Student: The target is a NIF system FeS cluster assembly NifU N-terminal domain-containing protein from Acidobacteriota: MYSPQLLDHFQNPRNAGEVLNPDASVQIENPACGDILKLSIRISDDRIAEIRFLAKGCVPAMACASLLTELLLGRTVEDAHKLRREELVLKIGGLPEASVHASHLALDAWIALQKEFKT

The starting design is a 90-residue minibinder: KKYEKLKRVGRMLYAYTAISPEDVEGYDSGEEFIMDRVREAVEEFGLDPDNITIKDLKKLLKKLTKFFKEERGIDDVEDFFDNLIAVMEQ

Structure prediction before any mutation:
């Protein structure tokens, strides 16, 4: 049974799409299940001015991607760097054991994205 | 607010099929491309865009799944609609 927060993010994705002329973009795939998460970002004044996602996979993966962008948008890059997977799991309302991979995919994509714009 | 349920479905489909603008000739964005496909299906089946039932969604799913598989090689649109239907019945 999915949480109300998870269902809300799945049915009302935040920040769906691609950033025009992004500062960085990544695509991450979970090789075990084939889930895909694309992230693109624009940074302005050391803050995340725009971040968008496109995703393919299971309901929890899609919902976690949506929540990830919501949590990151508007934060300074320094503050956004501190985001932990446990915060994502807490704010999505918890994840069944079978769905924990969704939080890892979201965090892995964010970590990979940071490597692209922090160079 | 006409088409709000259909816009949500289209936005979810856009968000969850990973279709990018370079993959859709003649459109400024993948979202516009997908919304046109959804509108075309709704019109073809004579559906009420403000009152989309589970039965209506299954019709849309079948048509859109076939289109995306044949046109884009995207095999997981059916899984997306199955997930959406399951969530809506919850």
């Amino acid at each position: 049974m999915y949480s109300p927060q998870l269902l809300d993010h799945f049915q009302n994705p935040r920040n769906a799409g691609e950033v025009l002329n992004p500062d960085a973009s990544v695509q991450i795939e979970n090789p075990a299940c084939g889930d895909i998460l694309k992230l693109s970002i624009r940074i302005s004044d050391d803050r995340i001015a725009e971040i968008r996602f496109l995703a393919k996979g299971c309901v929890p993966a899609m919902a976690c991607a949506s929540l990830l962008t919501e949590l990151l948008l508007g934060r300074t890059v320094e503050d956004a760097h501190k985001l932990r997977r446990e915060e994502l799991v807490l704010k999505i309302g918890g994840l069944p054991e079978a769905s924990v991979h969704a939080s890892h995919l979201a965090l892995d994509a964010w970590i990979a994205l940071q490597k692209e714009f922090k160079t | 607010k006409k088409y709000e349920k259909l816009k949500r479905v289209g936005r979810m489909l856009y968000a969850y099929t990973a279709i990018s603008p370079e993959d859709v000739e003649g459109y400024d964005s993948g979202e516009e491309f997908i919304m046109d496909r959804v509108r075309e299906a709704v019109e073809e089946f004579g559906l009420d865009p403000d009152n989309i039932t589970i039965k209506d969604l299954k019709k849309l799913l079948k048509k859109l799944t076939k289109f995306f598989k044949e046109e884009r090689g995207i095999d997981d649109v059916e899984d997306f609609f199955d997930n959406l239907i399951a969530v809506m019945e919850q």

Where do they meet?

Tutor: Binder helix 1 lies against target Q11 and P13 and the strand around L54, while helix 4 covers target L7, F10 and V59. All structures here, and the effects of every swap, come from computational prediction rather than measurement.

Student: Binder D76 forms a salt bridge with target K56. What does D76E do?

Tutor: Predicted affinity falls, and the design has no reliable placement on the target. The charge is unchanged, so side-chain length may matter in this loop.

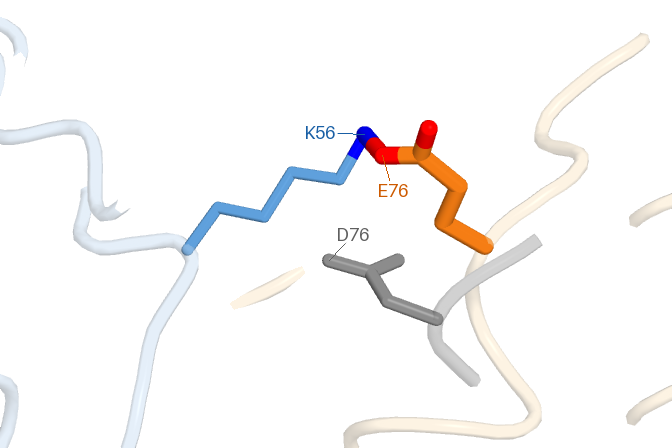
D76E beside target K56, with the old side chain gray, the new one orange and target residues blue. Throughout, dashed lines are the polar contacts of just the one model drawn; the description keeps to bonds found in a majority of the models.

Student: And A18M? The backbone of this loop alanine hydrogen-bonds to target K38.

Tutor: The modelled interface improves greatly, making this the baseline. Methionine rests on target I36 and L54. Covering those hydrophobic strand residues probably outweighs the loss of the K38 bond and of binder Y16's hydrogen bonds to the target backbone.

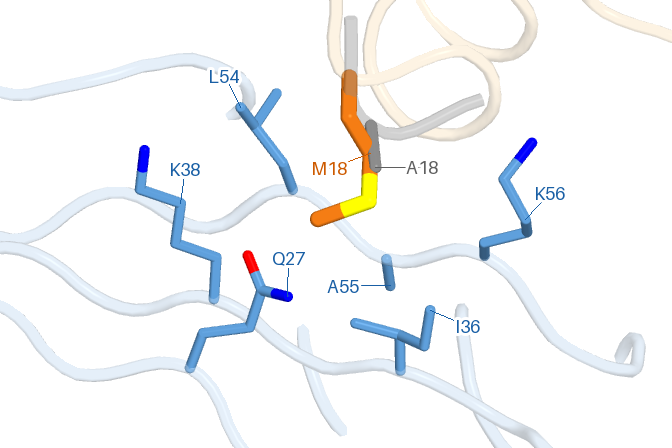
A18M with target I36, K38 and L54.

Student: Binder R8, in helix 1, now hydrogen-bonds to target N12. What about R8Q?

Tutor: It is a poorer predicted binder. Glutamine keeps that bond, but binder R11 loses touch with target A16, which may contribute.

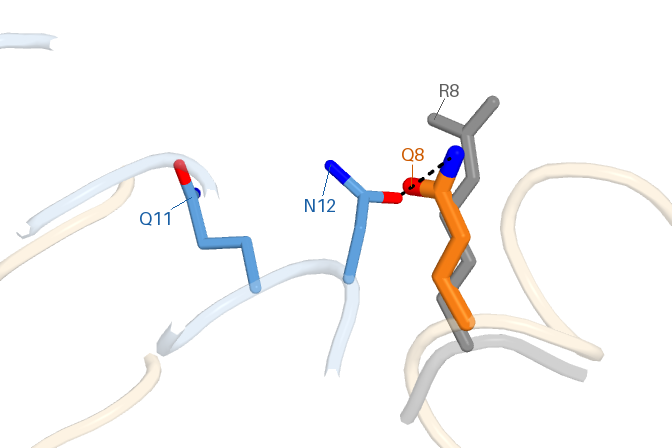
R8Q near target Q11 and N12.

Student: I74A changes a loop residue with no consistent target contact. What happens?

Tutor: Predicted affinity decreases sharply. Alanine has no consistent contact either, yet several helix 1 contacts rearrange. Perhaps the isoleucine supports the binder's own fold.

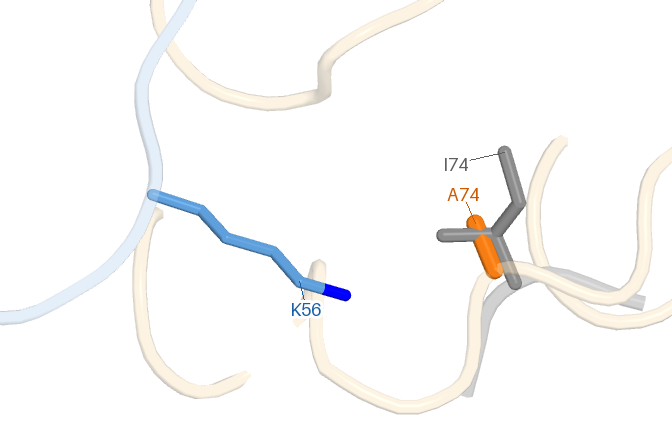
I74A with target K56.

Student: Binder V87, in helix 4, sits against target L7, F10, Q11 and V59. How does V87M fare?

Tutor: The modelled interaction gets much weaker, and no dependable binding arrangement emerges. This patch may suit a compact, branched side chain better than a long one.

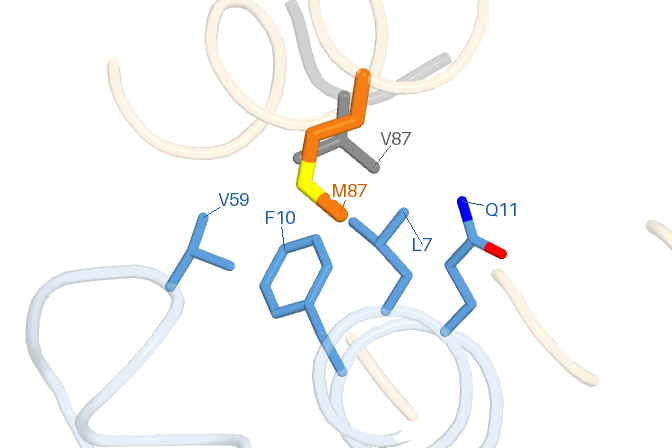
V87M among target L7, F10, Q11 and V59.

Student: Binder A15, in helix 1, touches target F53 and shares a backbone hydrogen bond with target A55. What about A15V?

Tutor: Predicted affinity rises substantially, so the baseline becomes A18M+A15V. Valine keeps the bond and contacts target P13, A16, F53, L54, A55 and M62. Its two extra methyl groups seem to fill a hydrophobic pocket that alanine leaves partly empty.

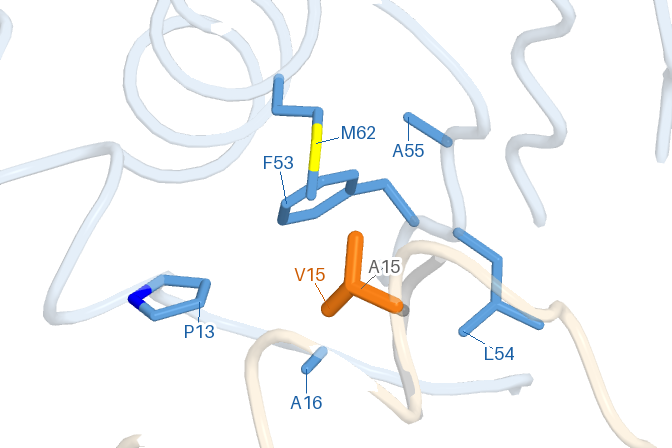
A15V among target P13, A16, F53, L54, A55 and M62.

Student: Besides that valine, binder Y16 touches target K56 and M62, and binder P21 grazes target E18. What does V15W+Y16Q+P21R do?

Tutor: The modelled interface deteriorates badly, leaving the binder's position uncertain. Tryptophan may overfill the pocket, but this design cannot separate the three swaps.

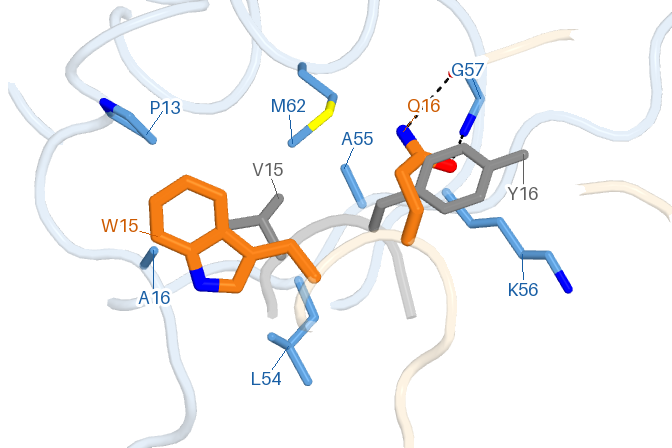
V15W+Y16Q with target P13, L54, K56 and M62.

Student: In this baseline, binder R8 only brushes target Q11 and N12. How does R8Q do here?

Tutor: Predicted affinity is essentially unchanged, so arginine stays. Glutamine lies against target Q11 and hydrogen-bonds to its backbone and to N12, without evident benefit. The cost of a swap apparently depends on the surrounding sequence.

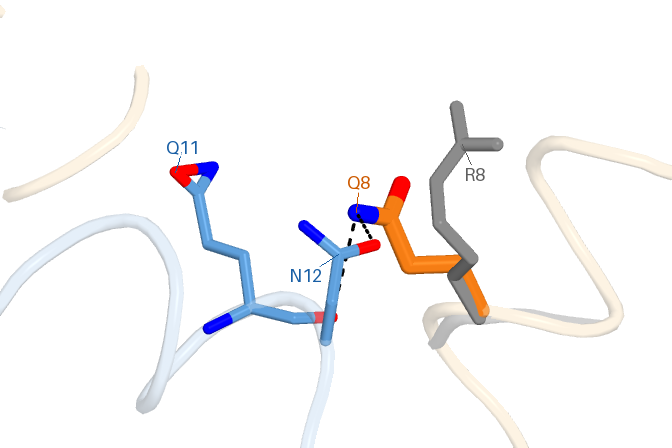
R8Q beside target Q11 and N12.

Student: Binder R11, also in helix 1, leans on target P13 and A16. And R11V?

Tutor: The modelled interaction holds about steady, and the baseline stands. Valine retains only the P13 contact, suggesting that a short nonpolar group does most of the job.

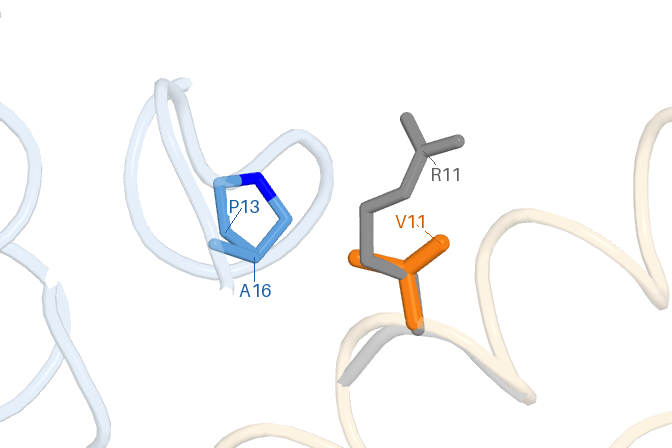
R11V with target P13 and A16.

Student: What about Y16Q+V87I+Q90Y? Binder Y16 meets target K56 and M62, binder V87 meets target L7, F10 and V59, and binder Q90 meets target M1.

Tutor: That design is a far poorer predicted binder. Q16 keeps target K56 and bonds to the backbone of G57, but leaves M62. I87 still covers its patch, while Y90 has no lasting contact. Lost packing at 16 or 90 could be responsible, though no swap is isolated.

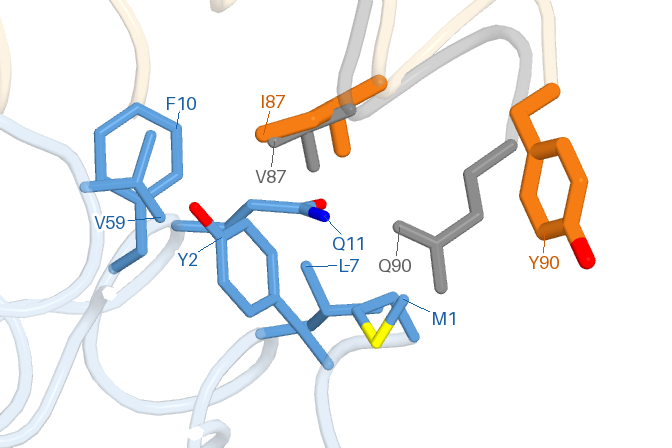
V87I+Q90Y with target M1, L7, F10 and V59.

Student: Binder V15 occupies the pocket by target F53 and M62. What does V15Y do alone?

Tutor: Predicted affinity falls steeply. Tyrosine still touches target P13, A16 and L54, but loses F53, M62 and the backbone bond to A55. Binder R11 and M12 also come off target P13. The ring is probably too large to let helix 1 settle.

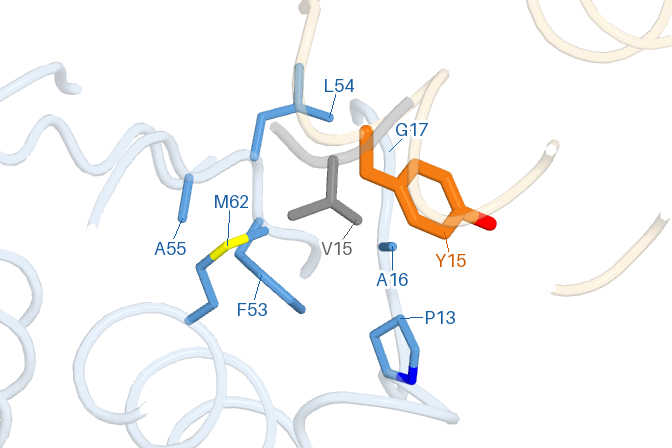
V15Y among target P13, F53, L54, A55 and M62.

Student: Binder S20, in a loop, just grazes target E18. How does S20D compare?

Tutor: The modelled interface is about as good, so serine remains. Aspartate makes no regular target contact, which may spare it repulsion from the glutamate.

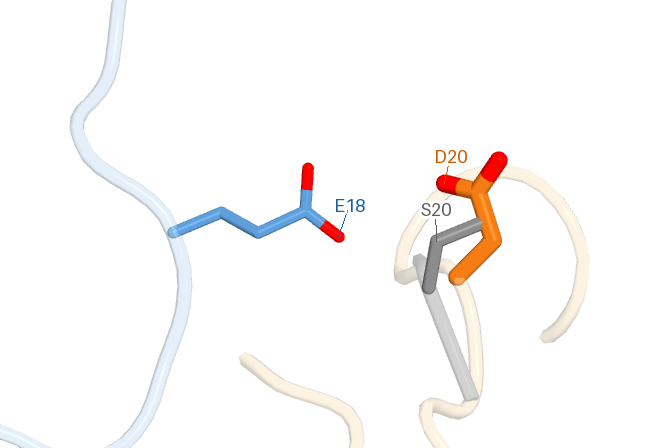
S20D near target E18.

Student: Binder F80, in helix 4, lies against target F10 and M62. What about F80W?

Tutor: The modelled interaction gets weaker. Tryptophan keeps both partners, but packing is lost between binder D76 and target K56, and between binder N83 and target V59. The bigger ring may nudge this stretch outward.

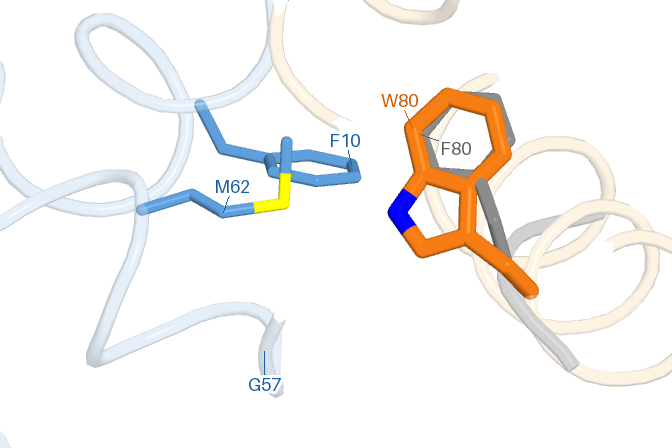
F80W with target F10, G57 and M62.

Student: Binder E4 and I34 have no consistent target contact, and P21 only skims target E18. What does E4L+P21A+I34V give?

Tutor: Predicted affinity increases, and all three join the baseline. L4 brushes target Q11, A21 still skims target E18, and V34, in helix 2, stays out of the interface. Meanwhile, binder M18 adds target A55 and K56, and binder S20 hydrogen-bonds to target E18. Removing proline might let the loop settle, but the credit belongs to the set.

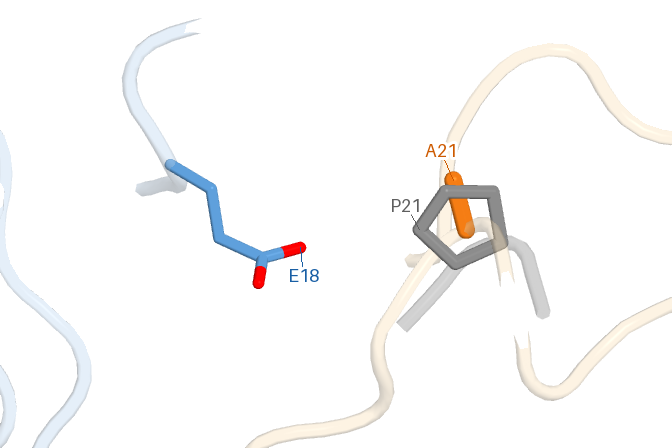
P21A beside target E18.

Student: Binder Y16 still rests on target K56 and M62. What happens with Y16F?

Tutor: Predicted affinity stays roughly level, and tyrosine is retained. Phenylalanine makes the same contacts, so the ring probably matters more than the hydroxyl.

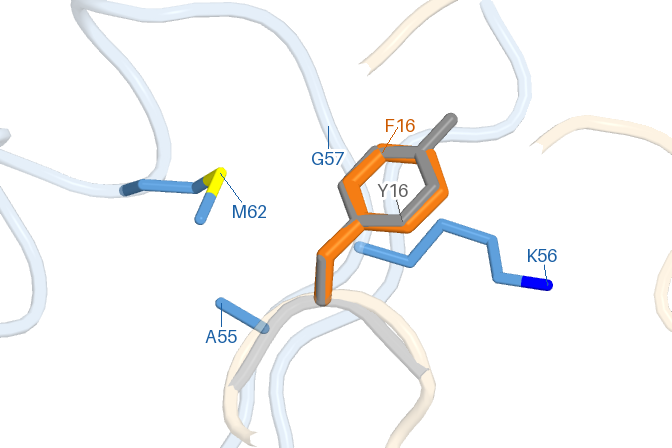
Y16F with target K56 and M62.

Student: Now that binder S20 hydrogen-bonds to target E18, what about S20R?

Tutor: It is a comparable predicted binder and is not carried forward. Arginine lies against the glutamate, replacing the hydrogen bond without forming a salt bridge. Opposite charges on loops may gain little when water competes for them.

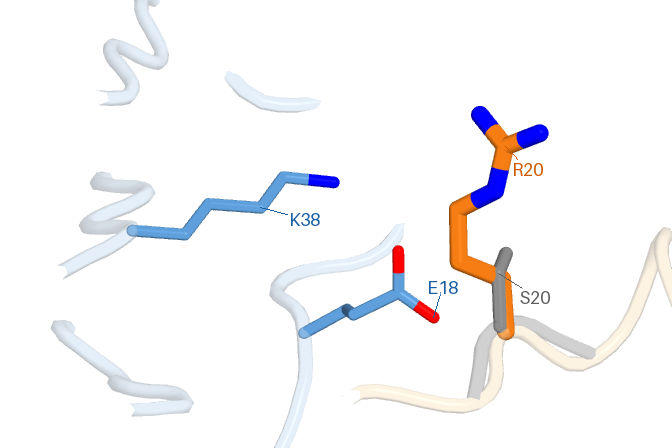
S20R with target E18 and K38.

Student: Binder R8 currently touches target Q11 and hydrogen-bonds to target N12. And R8A?

Tutor: The modelled interaction hardly changes. Alanine loses the bond and only grazes Q11, so those contacts appear dispensable in this baseline.

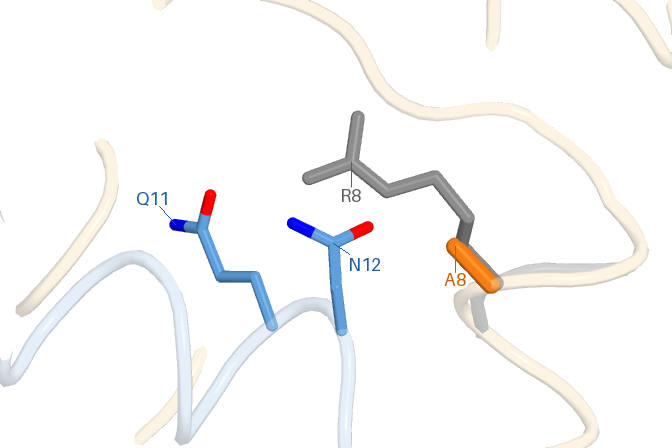
R8A near target Q11 and N12.

Student: Starting from that same arginine and its contacts, how does R8K do?

Tutor: Predicted affinity is again similar, leaving the baseline as it is. Lysine keeps the bond to target N12 but not the packing on Q11, which fits a tolerant position.

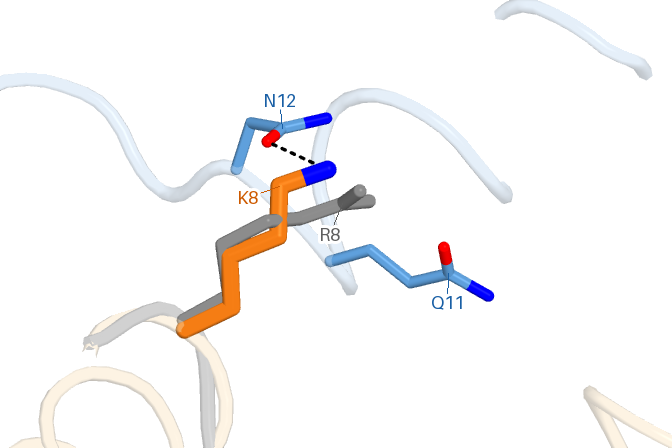
R8K near target Q11 and N12.

Student: Binder M18 spans target I36, L54, A55 and K56. What does M18D do?

Tutor: The modelled interface deteriorates severely, with no trustworthy placement to inspect. A short, charged side chain is probably costly to bury against target I36 and L54, even with a lysine nearby.

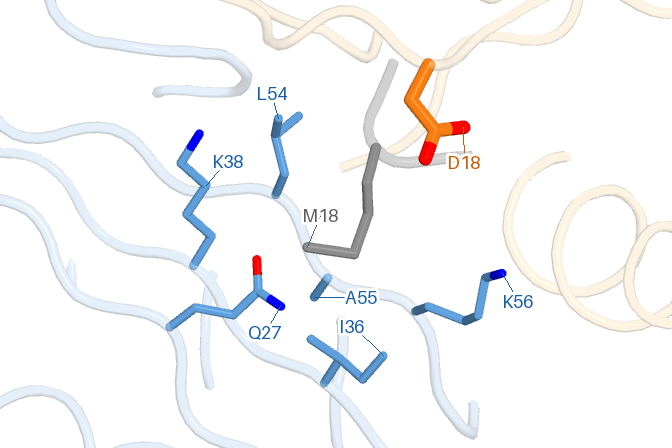
M18D laid onto the earlier design's pose, with target I36, L54, A55 and K56.

Student: Which design ranks highest overall?

Tutor: The one carrying E4L+A15V+A18M+P21A+I34V. It is a far better predicted binder than the start, with a confidently modelled interface: KKYLKLKRVGRMLYVYTMISAEDVEGYDSGEEFVMDRVREAVEEFGLDPDNITIKDLKKLLKKLTKFFKEERGIDDVEDFFDNLIAVMEQ

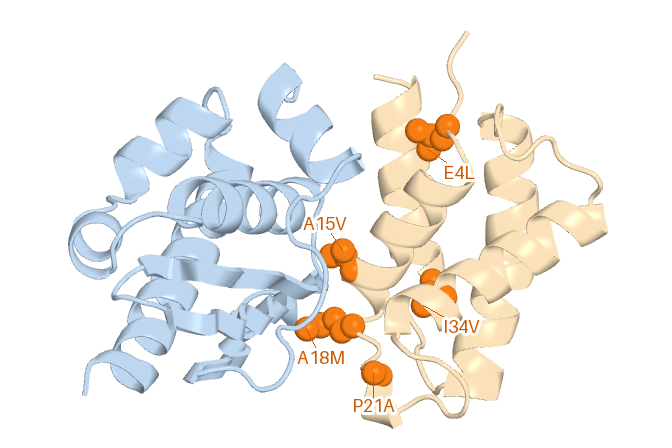
The whole final complex, with the target pale blue, the binder pale orange and side chains that differ from the start as orange spheres.

Student: So what does this target want from a binder?

Tutor: The predictions favor hydrophobic side chains of well-matched size. Binder position 15 does best with valine, which fits the pocket around target P13, F53 and M62 while preserving the backbone bond to A55. Position 18 favors a long nonpolar residue, methionine, across target I36 and L54. Around these, the predictions support an aromatic ring at binder 16, valine at 87 against target L7, F10 and V59, and aspartate at 76 for target K56. Binder I74 is worth keeping despite its lack of steady contact.

They disfavor large rings at binder 15, aspartate at 18, glutamate at 76, tryptophan at 80 and methionine at 87. Once V15 and M18 are in place, binder positions 8, 11 and 20 tolerate the swaps tried, and adjusting their polar contacts adds little predicted affinity.